# A minibinder on the helix and strand face of a Halopseudomonas xinjiangensis peptidase

The surface covered by the binder is made of short helices lying beside β-strands. It offers hydrophobic side chains, exposed strand backbone and a scattering of polar and charged groups. It belongs to a peptidase from Halopseudomonas xinjiangensis, and the sequence used may be just one domain of that protein.

Target sequence: MRCALLGALFCWPAFTYAGRDIGQDEALRLVEQGTIESLNVLIADALERFPGRFLQAELELDDGRYIYEIEIVTQERRVMELEYDAATRELLDVDEDD

Starting binder, 78 residues: SEEEVLDTLVEKIKEISEELAEKLKELAKKAMEEGSPELVNQAMKVLAELREKAEKDGKKIDGKVFFNLHMFIAALAQ

Backbone model:
């Protein structure tokens, strides 16, 4: 999340609910139940959009929605963070990190 | 590619045990090639051994590493 800056008058206090990080046992159960897609499906989609190398991923439950956060480094050496709805595979956000 | 993802993840656990990390890598590579649930199960057992050894040795490994390996390997049986 960027608390960007200024913007000034629209720097809301960050009501970012840091979602609850989902551990591996719960995540595997969610995949087995069909509640979320497997991580590898989302990694493949991320690398199709931004060719490069996978770095890491997390799964969170945020406001009733399961979110995969996937970090990759592109061929141009840019670090990208992609957020996916883990149930629908919808890409929700893309942020470049330095 | 899946092989590059595996290589990246295995590198992060070599500090626990090079022997177990290479065993995990070989089992996962075979699972990718054959789609074998049996090979996935074997890889999961090696991953559990790596977790136990890290805990026994007091090594502080980022929990995301084990999460990523678990989720990646589980998907190889598809």
């Amino acid at each position: 999340m960027r608390c960007a800056l200024l913007g000034a008058l629209f720097c809301w206090p960050a009501f970012t609910y840091a979602g609850r990080d989902i551990g591996q046992d719960e995540a595997l159960r969610l995949v087995e139940q069909g509640t979320i897609e497997s991580l590898n499906v989302l990694i493949a989609d991320a690398l199709e959009r931004f060719p490069g190398r996978f770095l890491q991923a997390e799964l969170e439950l945020d406001d009733g929605r399961y979110i995969y956060e996937i970090e990759i480094v592109t061929q141009e050496r840019r670090v990208m963070e992609l957020e996916y709805d883990a149930a629908t595979r919808e890409l929700l956000d893309v942020d470049e990190d330095d | 590619s899946e092989e590059e993802v595996l290589d990246t993840l295995v590198e992060k656990i070599k500090e626990i045990s090079e022997e177990l990390a290479e065993k995990l890598k070989e089992l996962a590579k075979k699972a990718m090639e054959e789609g074998s649930p049996e090979l996935v199960n074997q890889a999961m057992k090696v991953l559990a051994e790596l977790r136990e050894k890290a805990e026994k040795d007091g090594k502080k490994i980022d929990g995301k590493v084990f999460f990523n390996l678990h989720m990646f390997i589980a998907a190889l049986a598809q």

All structures and effects described here are computational predictions, judged at the interface and not measured.

At the start, the binder's first helix rests V5 and L9 on target F54, while K12 hydrogen bonds to the backbone of target L55. Its fourth helix supplies most of the other contacts, running from K64, beside target E58, through F67 and M71 to A75, beside target N40. Each design mutates the best binder so far, called the incumbent, and is compared with it.

## The first and fourth helices

With L9F, computed binding goes down sharply. The binder's leucine packs against target F54, whereas the phenylalanine design has no reliable bound pose. The rigid, larger ring may not fit the space beside F54.

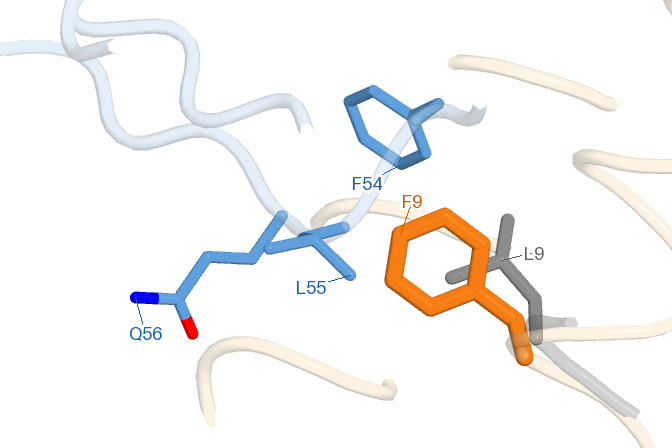
L9F laid onto the earlier pose near target F54, L55 and Q56, with the old side chain gray, the new one orange and target residues blue. In every panel, a dashed line is a polar contact in that particular model; only those that persist from model to model count as bonds in the text.

T8E, H70Q and M71I together also send computed binding far down. In the incumbent, T8 only grazes the target, H70 hydrogen bonds to target Q24, and M71 lies against target A27, L28 and L39. A branched isoleucine might not reach as methionine does, but no dependable pose emerges, and the mutations cannot be judged separately.

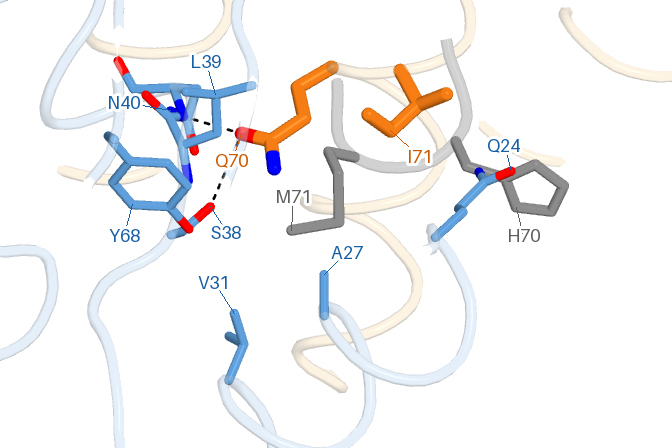
M71I and H70Q, with target residues including Q24, A27, L39 and N40.

F72I makes computed binding go up and becomes the incumbent. The phenylalanine packs on target N40 and hydrogen bonds to it through the backbone, while isoleucine only brushes target L39, N40 and I43. Binder N68 also shifts its packing from target Q56 to F54. Since direct contact at position 72 lessens, the smaller hydrophobic side chain may help by letting the helix settle differently.

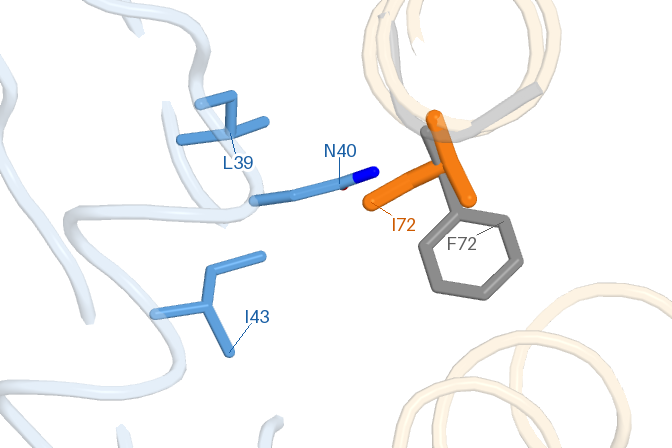
F72I beside target L39, N40 and I43.

When T8S, D62Y and K64G are combined, computed binding drops steeply. All three original residues touch the target's strands only lightly in this incumbent, and the new design cannot be placed with confidence. Glycine removes a positive charge near target E58 and could loosen the fourth helix, although either companion mutation may contribute.

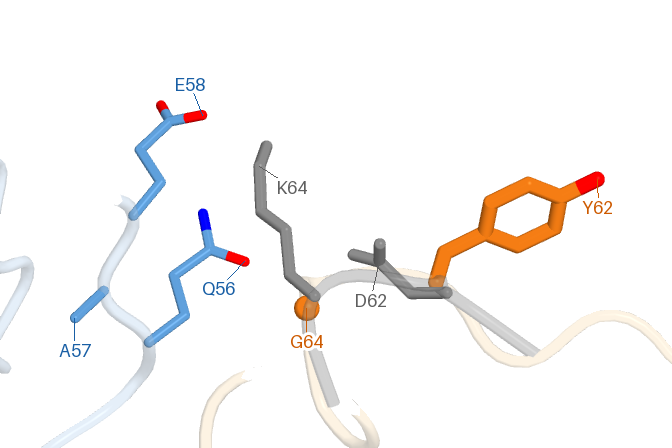
K64G and D62Y laid onto the earlier pose, near target Q56, A57 and E58.

## Around target Q24 and L28, and away from the interface

Computed binding goes up with H70F, which is carried forward. Histidine here packs only on target Q24, and phenylalanine extends that contact to target L28. Binder K64 also settles against target Q56 and E58. A nonpolar ring plausibly covers the exposed leucine better than the more polar histidine does.

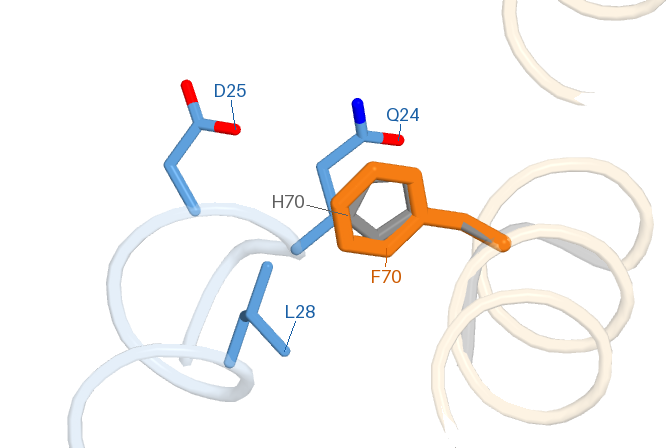
H70F with target Q24, D25 and L28.

A21S leaves computed binding essentially unchanged and is not kept. The position lies in the binder's second helix, where neither alanine nor serine makes lasting contact with the target.

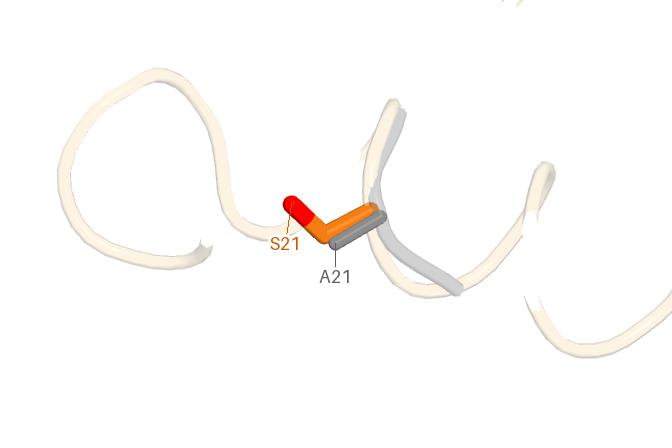
A21S, with no target residue near enough to be drawn.

For M44K, in the third helix, computed binding again holds level. Methionine has no steady partner, lysine just reaches target L28, and binder A74 gains packing on that same leucine. These peripheral contacts appear to add little, and the incumbent stays.

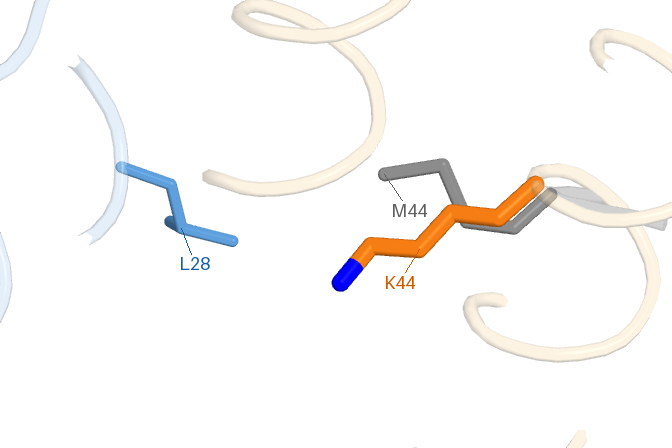
M44K near target L28.

## The strand edge and its surroundings

N68S raises computed binding and gives a new incumbent. Like asparagine, serine packs on target F54 and hydrogen bonds to the backbone of target A57, though it no longer packs on A57. Binder K64 and F67 now do so, and D62 gains a hydrogen bond to target Q56, while Q78 loses one to target S38. The shorter side chain seems to let its neighbors approach the strand without sacrificing the backbone bond.

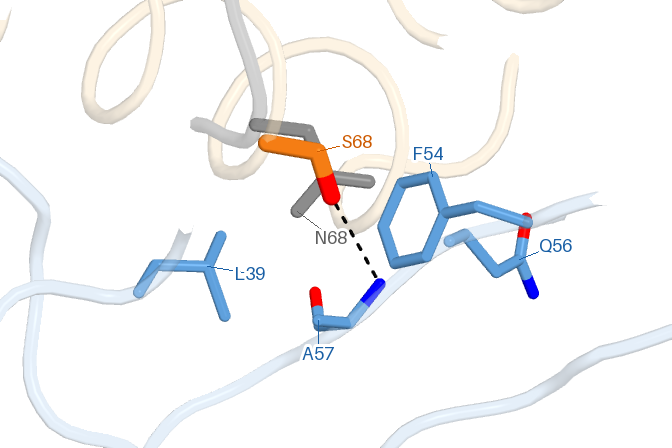
N68S among target L39, F54, Q56 and A57.

E15F makes no appreciable difference to computed binding and is set aside. Neither side chain engages the target from this part of the first helix, so the added ring has no target surface to cover.

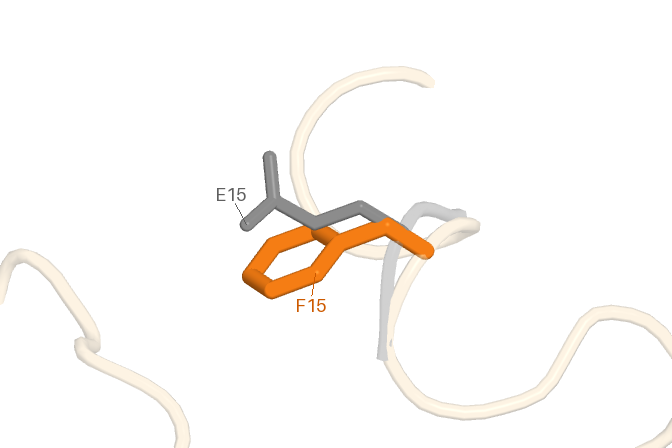
E15F, with no target residue within drawing range.

Under K64H, computed binding goes down a long way. The incumbent's lysine lies along target Q56, A57 and E58 and forms salt bridges with target E58 and E71. Histidine still packs on Q56 and E58 but makes neither bridge. Being shorter and mostly uncharged at neutral pH, it is probably a poor partner for this acidic patch.

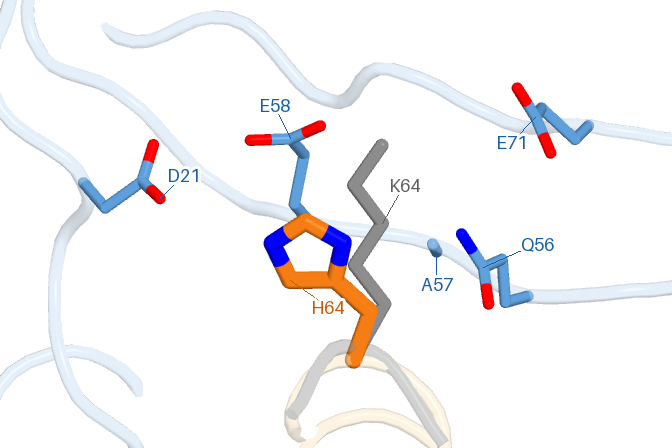
K64H with target D21, Q56, A57, E58 and E71.

F66L brings a large fall in computed binding. Both side chains merely skim target Q24, so direct contact does not explain it. Hydrogen bonds from binder R51 to target Q24 and from binder D62 to target Q56 disappear, suggesting that the phenylalanine may support the binder's own shape.

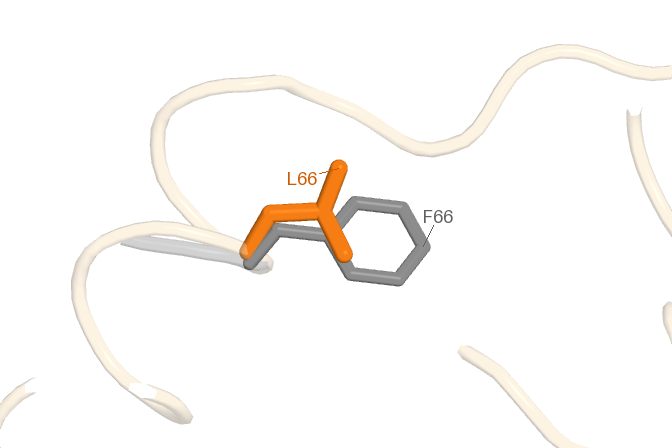
F66L, with no target residue close enough to appear.

With V5I, D62R and A75L, computed binding goes down. Isoleucine keeps valine's contacts with target I43 and F54, and leucine packs on target S38 and N40, which alanine hardly touches. Arginine, however, loses the aspartate's hydrogen bond to target Q56 and finds no replacement. That loss is one possible cause, but the design does not isolate it.

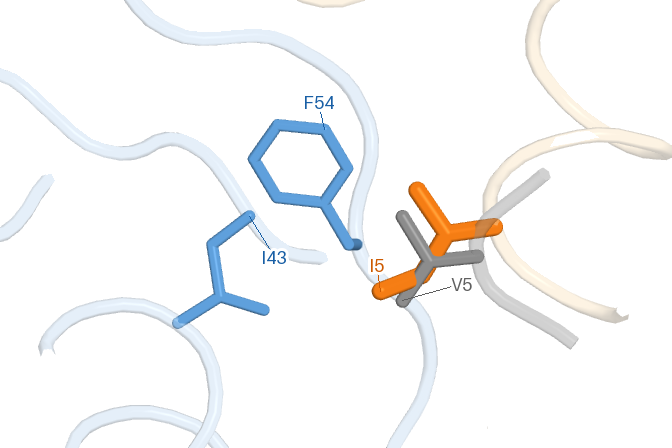
V5I against target I43 and F54.

T8Q keeps computed binding about where it is. Threonine scarcely meets target R53 and F54, while the longer glutamine packs on R53 and hydrogen bonds to the backbone of F54. The new bond may only replace one with water. The mutation is not retained.

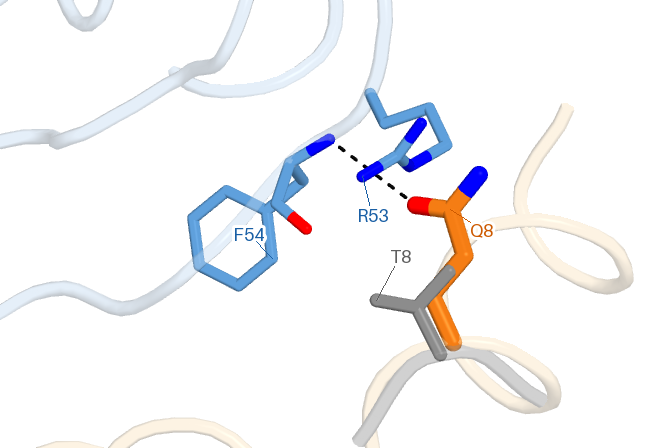
T8Q beside target R53 and F54.

## The patch formed by target N40, I43 and F54

Combining E2M, T8N and M44K moves computed binding up, and all three enter the incumbent. Methionine exchanges the glutamate's hydrogen bond to target N40 for packing on N40 and I43. N8 packs on target R53, and K44 forms a salt bridge with target D25. Binder I72 and A75 now pack on N40 and D62 on target Q56, while V5 leaves I43 and R51 loses its bond to target Q24.

Both the hydrophobic cover and the charge pair are chemically reasonable gains. M44K alone was neutral in an earlier background, where it made no salt bridge, and no one mutation can be credited here.

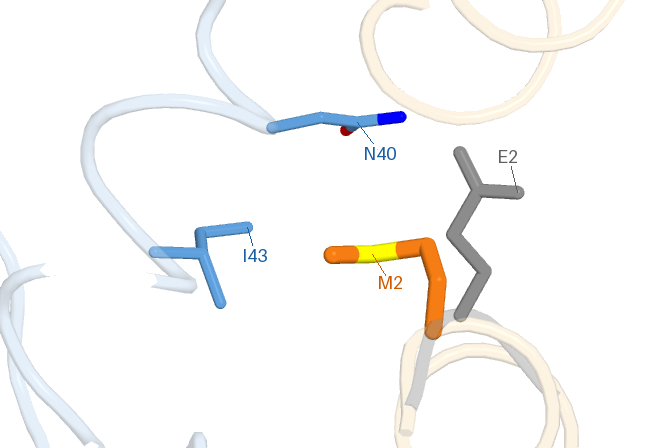
E2M next to target N40 and I43.

After I72K, computed binding plunges. Isoleucine packs on target N40 and I43, and the lysine design yields no trustworthy pose. A likely reason is the cost of burying a charge in a largely nonpolar site with no acidic partner.

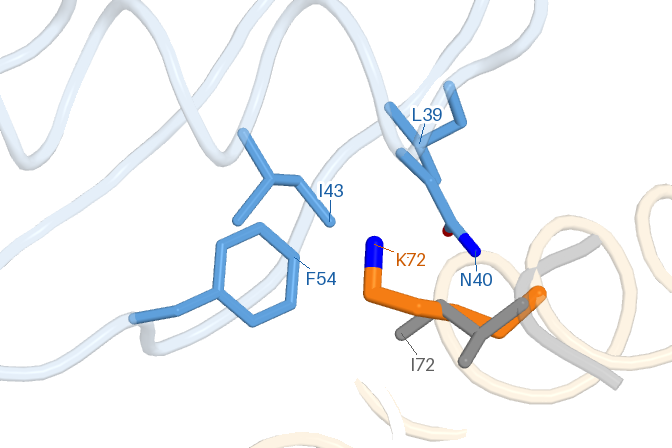
I72K laid onto the earlier pose, among target L39, N40, I43 and F54.

L9V has little effect on computed binding, so leucine stays. Valine still packs on target F54. Binder V5 regains target I43 and I72 adds a backbone hydrogen bond to target N40, while N8 loses its packing on target R53. Taken with L9F, this suggests that the site accepts a smaller aliphatic side chain more readily than a bulky ring.

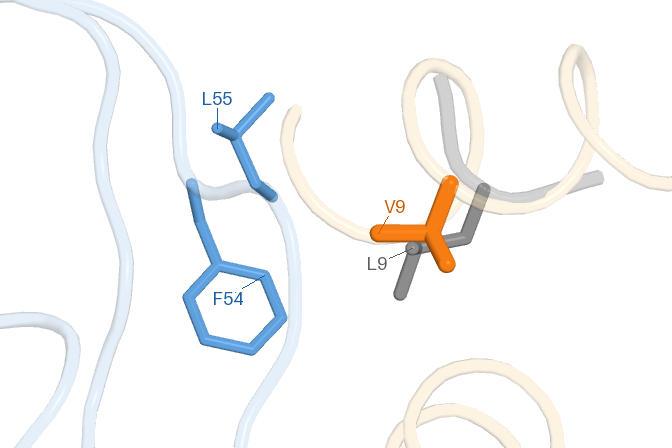
L9V by target F54 and L55.

## Along the fourth helix

Computed binding is steady with K64R, and the incumbent keeps its lysine. Arginine preserves the packing on target Q56, A57 and E58 and the salt bridge to target E71, though not the one to E58. Read alongside K64H, this points to a need for length and positive charge, with some freedom in the exact pairing.

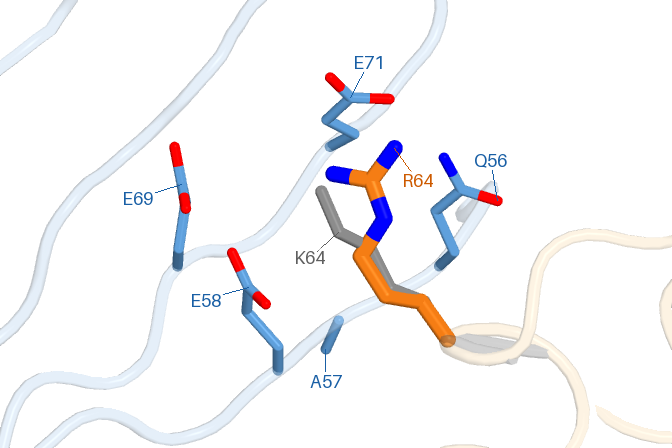
K64R with target Q56, A57, E58, E69 and E71.

F70G lowers computed binding. The ring's packing on target Q24 and L28 shrinks to a faint touch on Q24. Also lost are binder M2's packing on target I43, K44's salt bridge to target D25 and D62's packing on target Q56. Uncovering L28 probably matters, and glycine may weaken the helix as well.

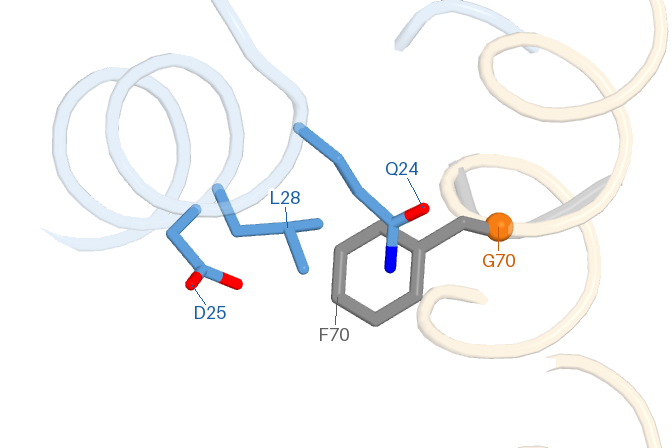
F70G near target Q24, D25 and L28.

With V5M, S68N and F70N together, computed binding goes down heavily. M5 adds target I43 to valine's contact with F54. N68 keeps the backbone bond to target A57 and adds packing on Q56, while N70 hydrogen bonds to target Q24 but gives up L28. The M2 contact with I43, the K44 salt bridge and the D62 hydrogen bond all vanish. The result fits the earlier preferences for serine at 68 and phenylalanine at 70, although the share of each mutation is unknown.

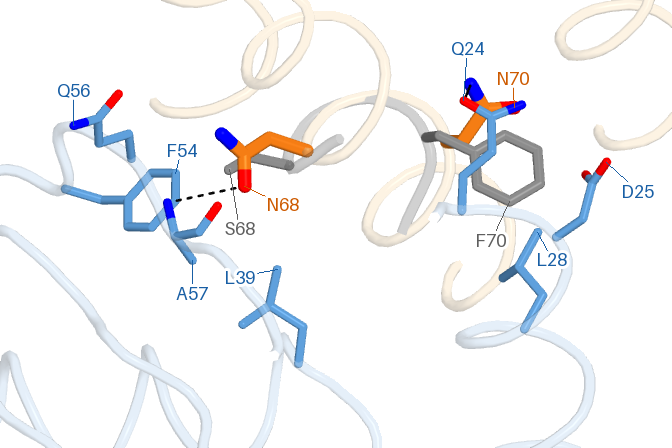
S68N and F70N, with target residues including Q24, L28, F54, Q56 and A57.

## What the target asks of a binder

The best design carries E2M, T8N, M44K, N68S, H70F and F72I. Its computed binding is far above that of the start, and its interface is predicted with confidence.

Final binder: SMEEVLDNLVEKIKEISEELAEKLKELAKKAMEEGSPELVNQAKKVLAELREKAEKDGKKIDGKVFFSLFMIIAALAQ

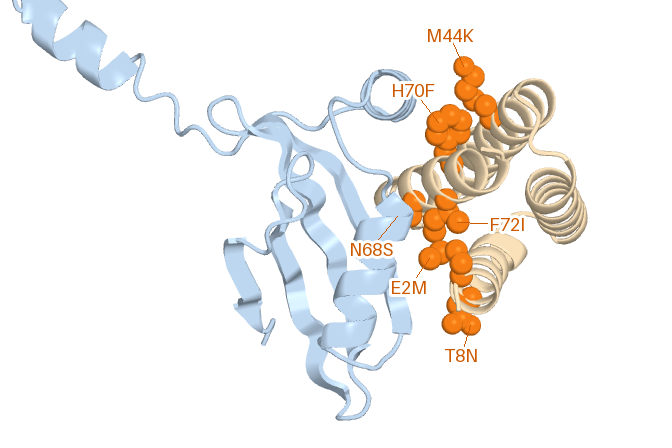
The final complex, with the target pale blue, the binder pale orange and side chains that differ from the start shown as orange spheres.

The predictions favor an interface carried mainly by the binder's fourth helix. Position 64 suits a long cation, lysine or arginine, facing target E58 and E71. Position 68 suits a small serine that bonds to the backbone of target A57. Phenylalanine does best among the residues tried at 70, covering target Q24 and L28, and isoleucine does best at 72, against target N40 and I43. F67 and M71 pack broadly around target A27, though neither is tested alone, and F66 is worth keeping despite its slight contact.

On the first helix, the models favor leucine or valine at 9 against target F54, alongside V5 and the K12 bond to the target backbone. M2, N8 and K44 are supported only as a group, and the mutations tried at 15 and 21, away from the target, bring nothing. The predictions argue against phenylalanine at 9, histidine at 64, leucine at 66, glycine at 70 and a positive charge at 72.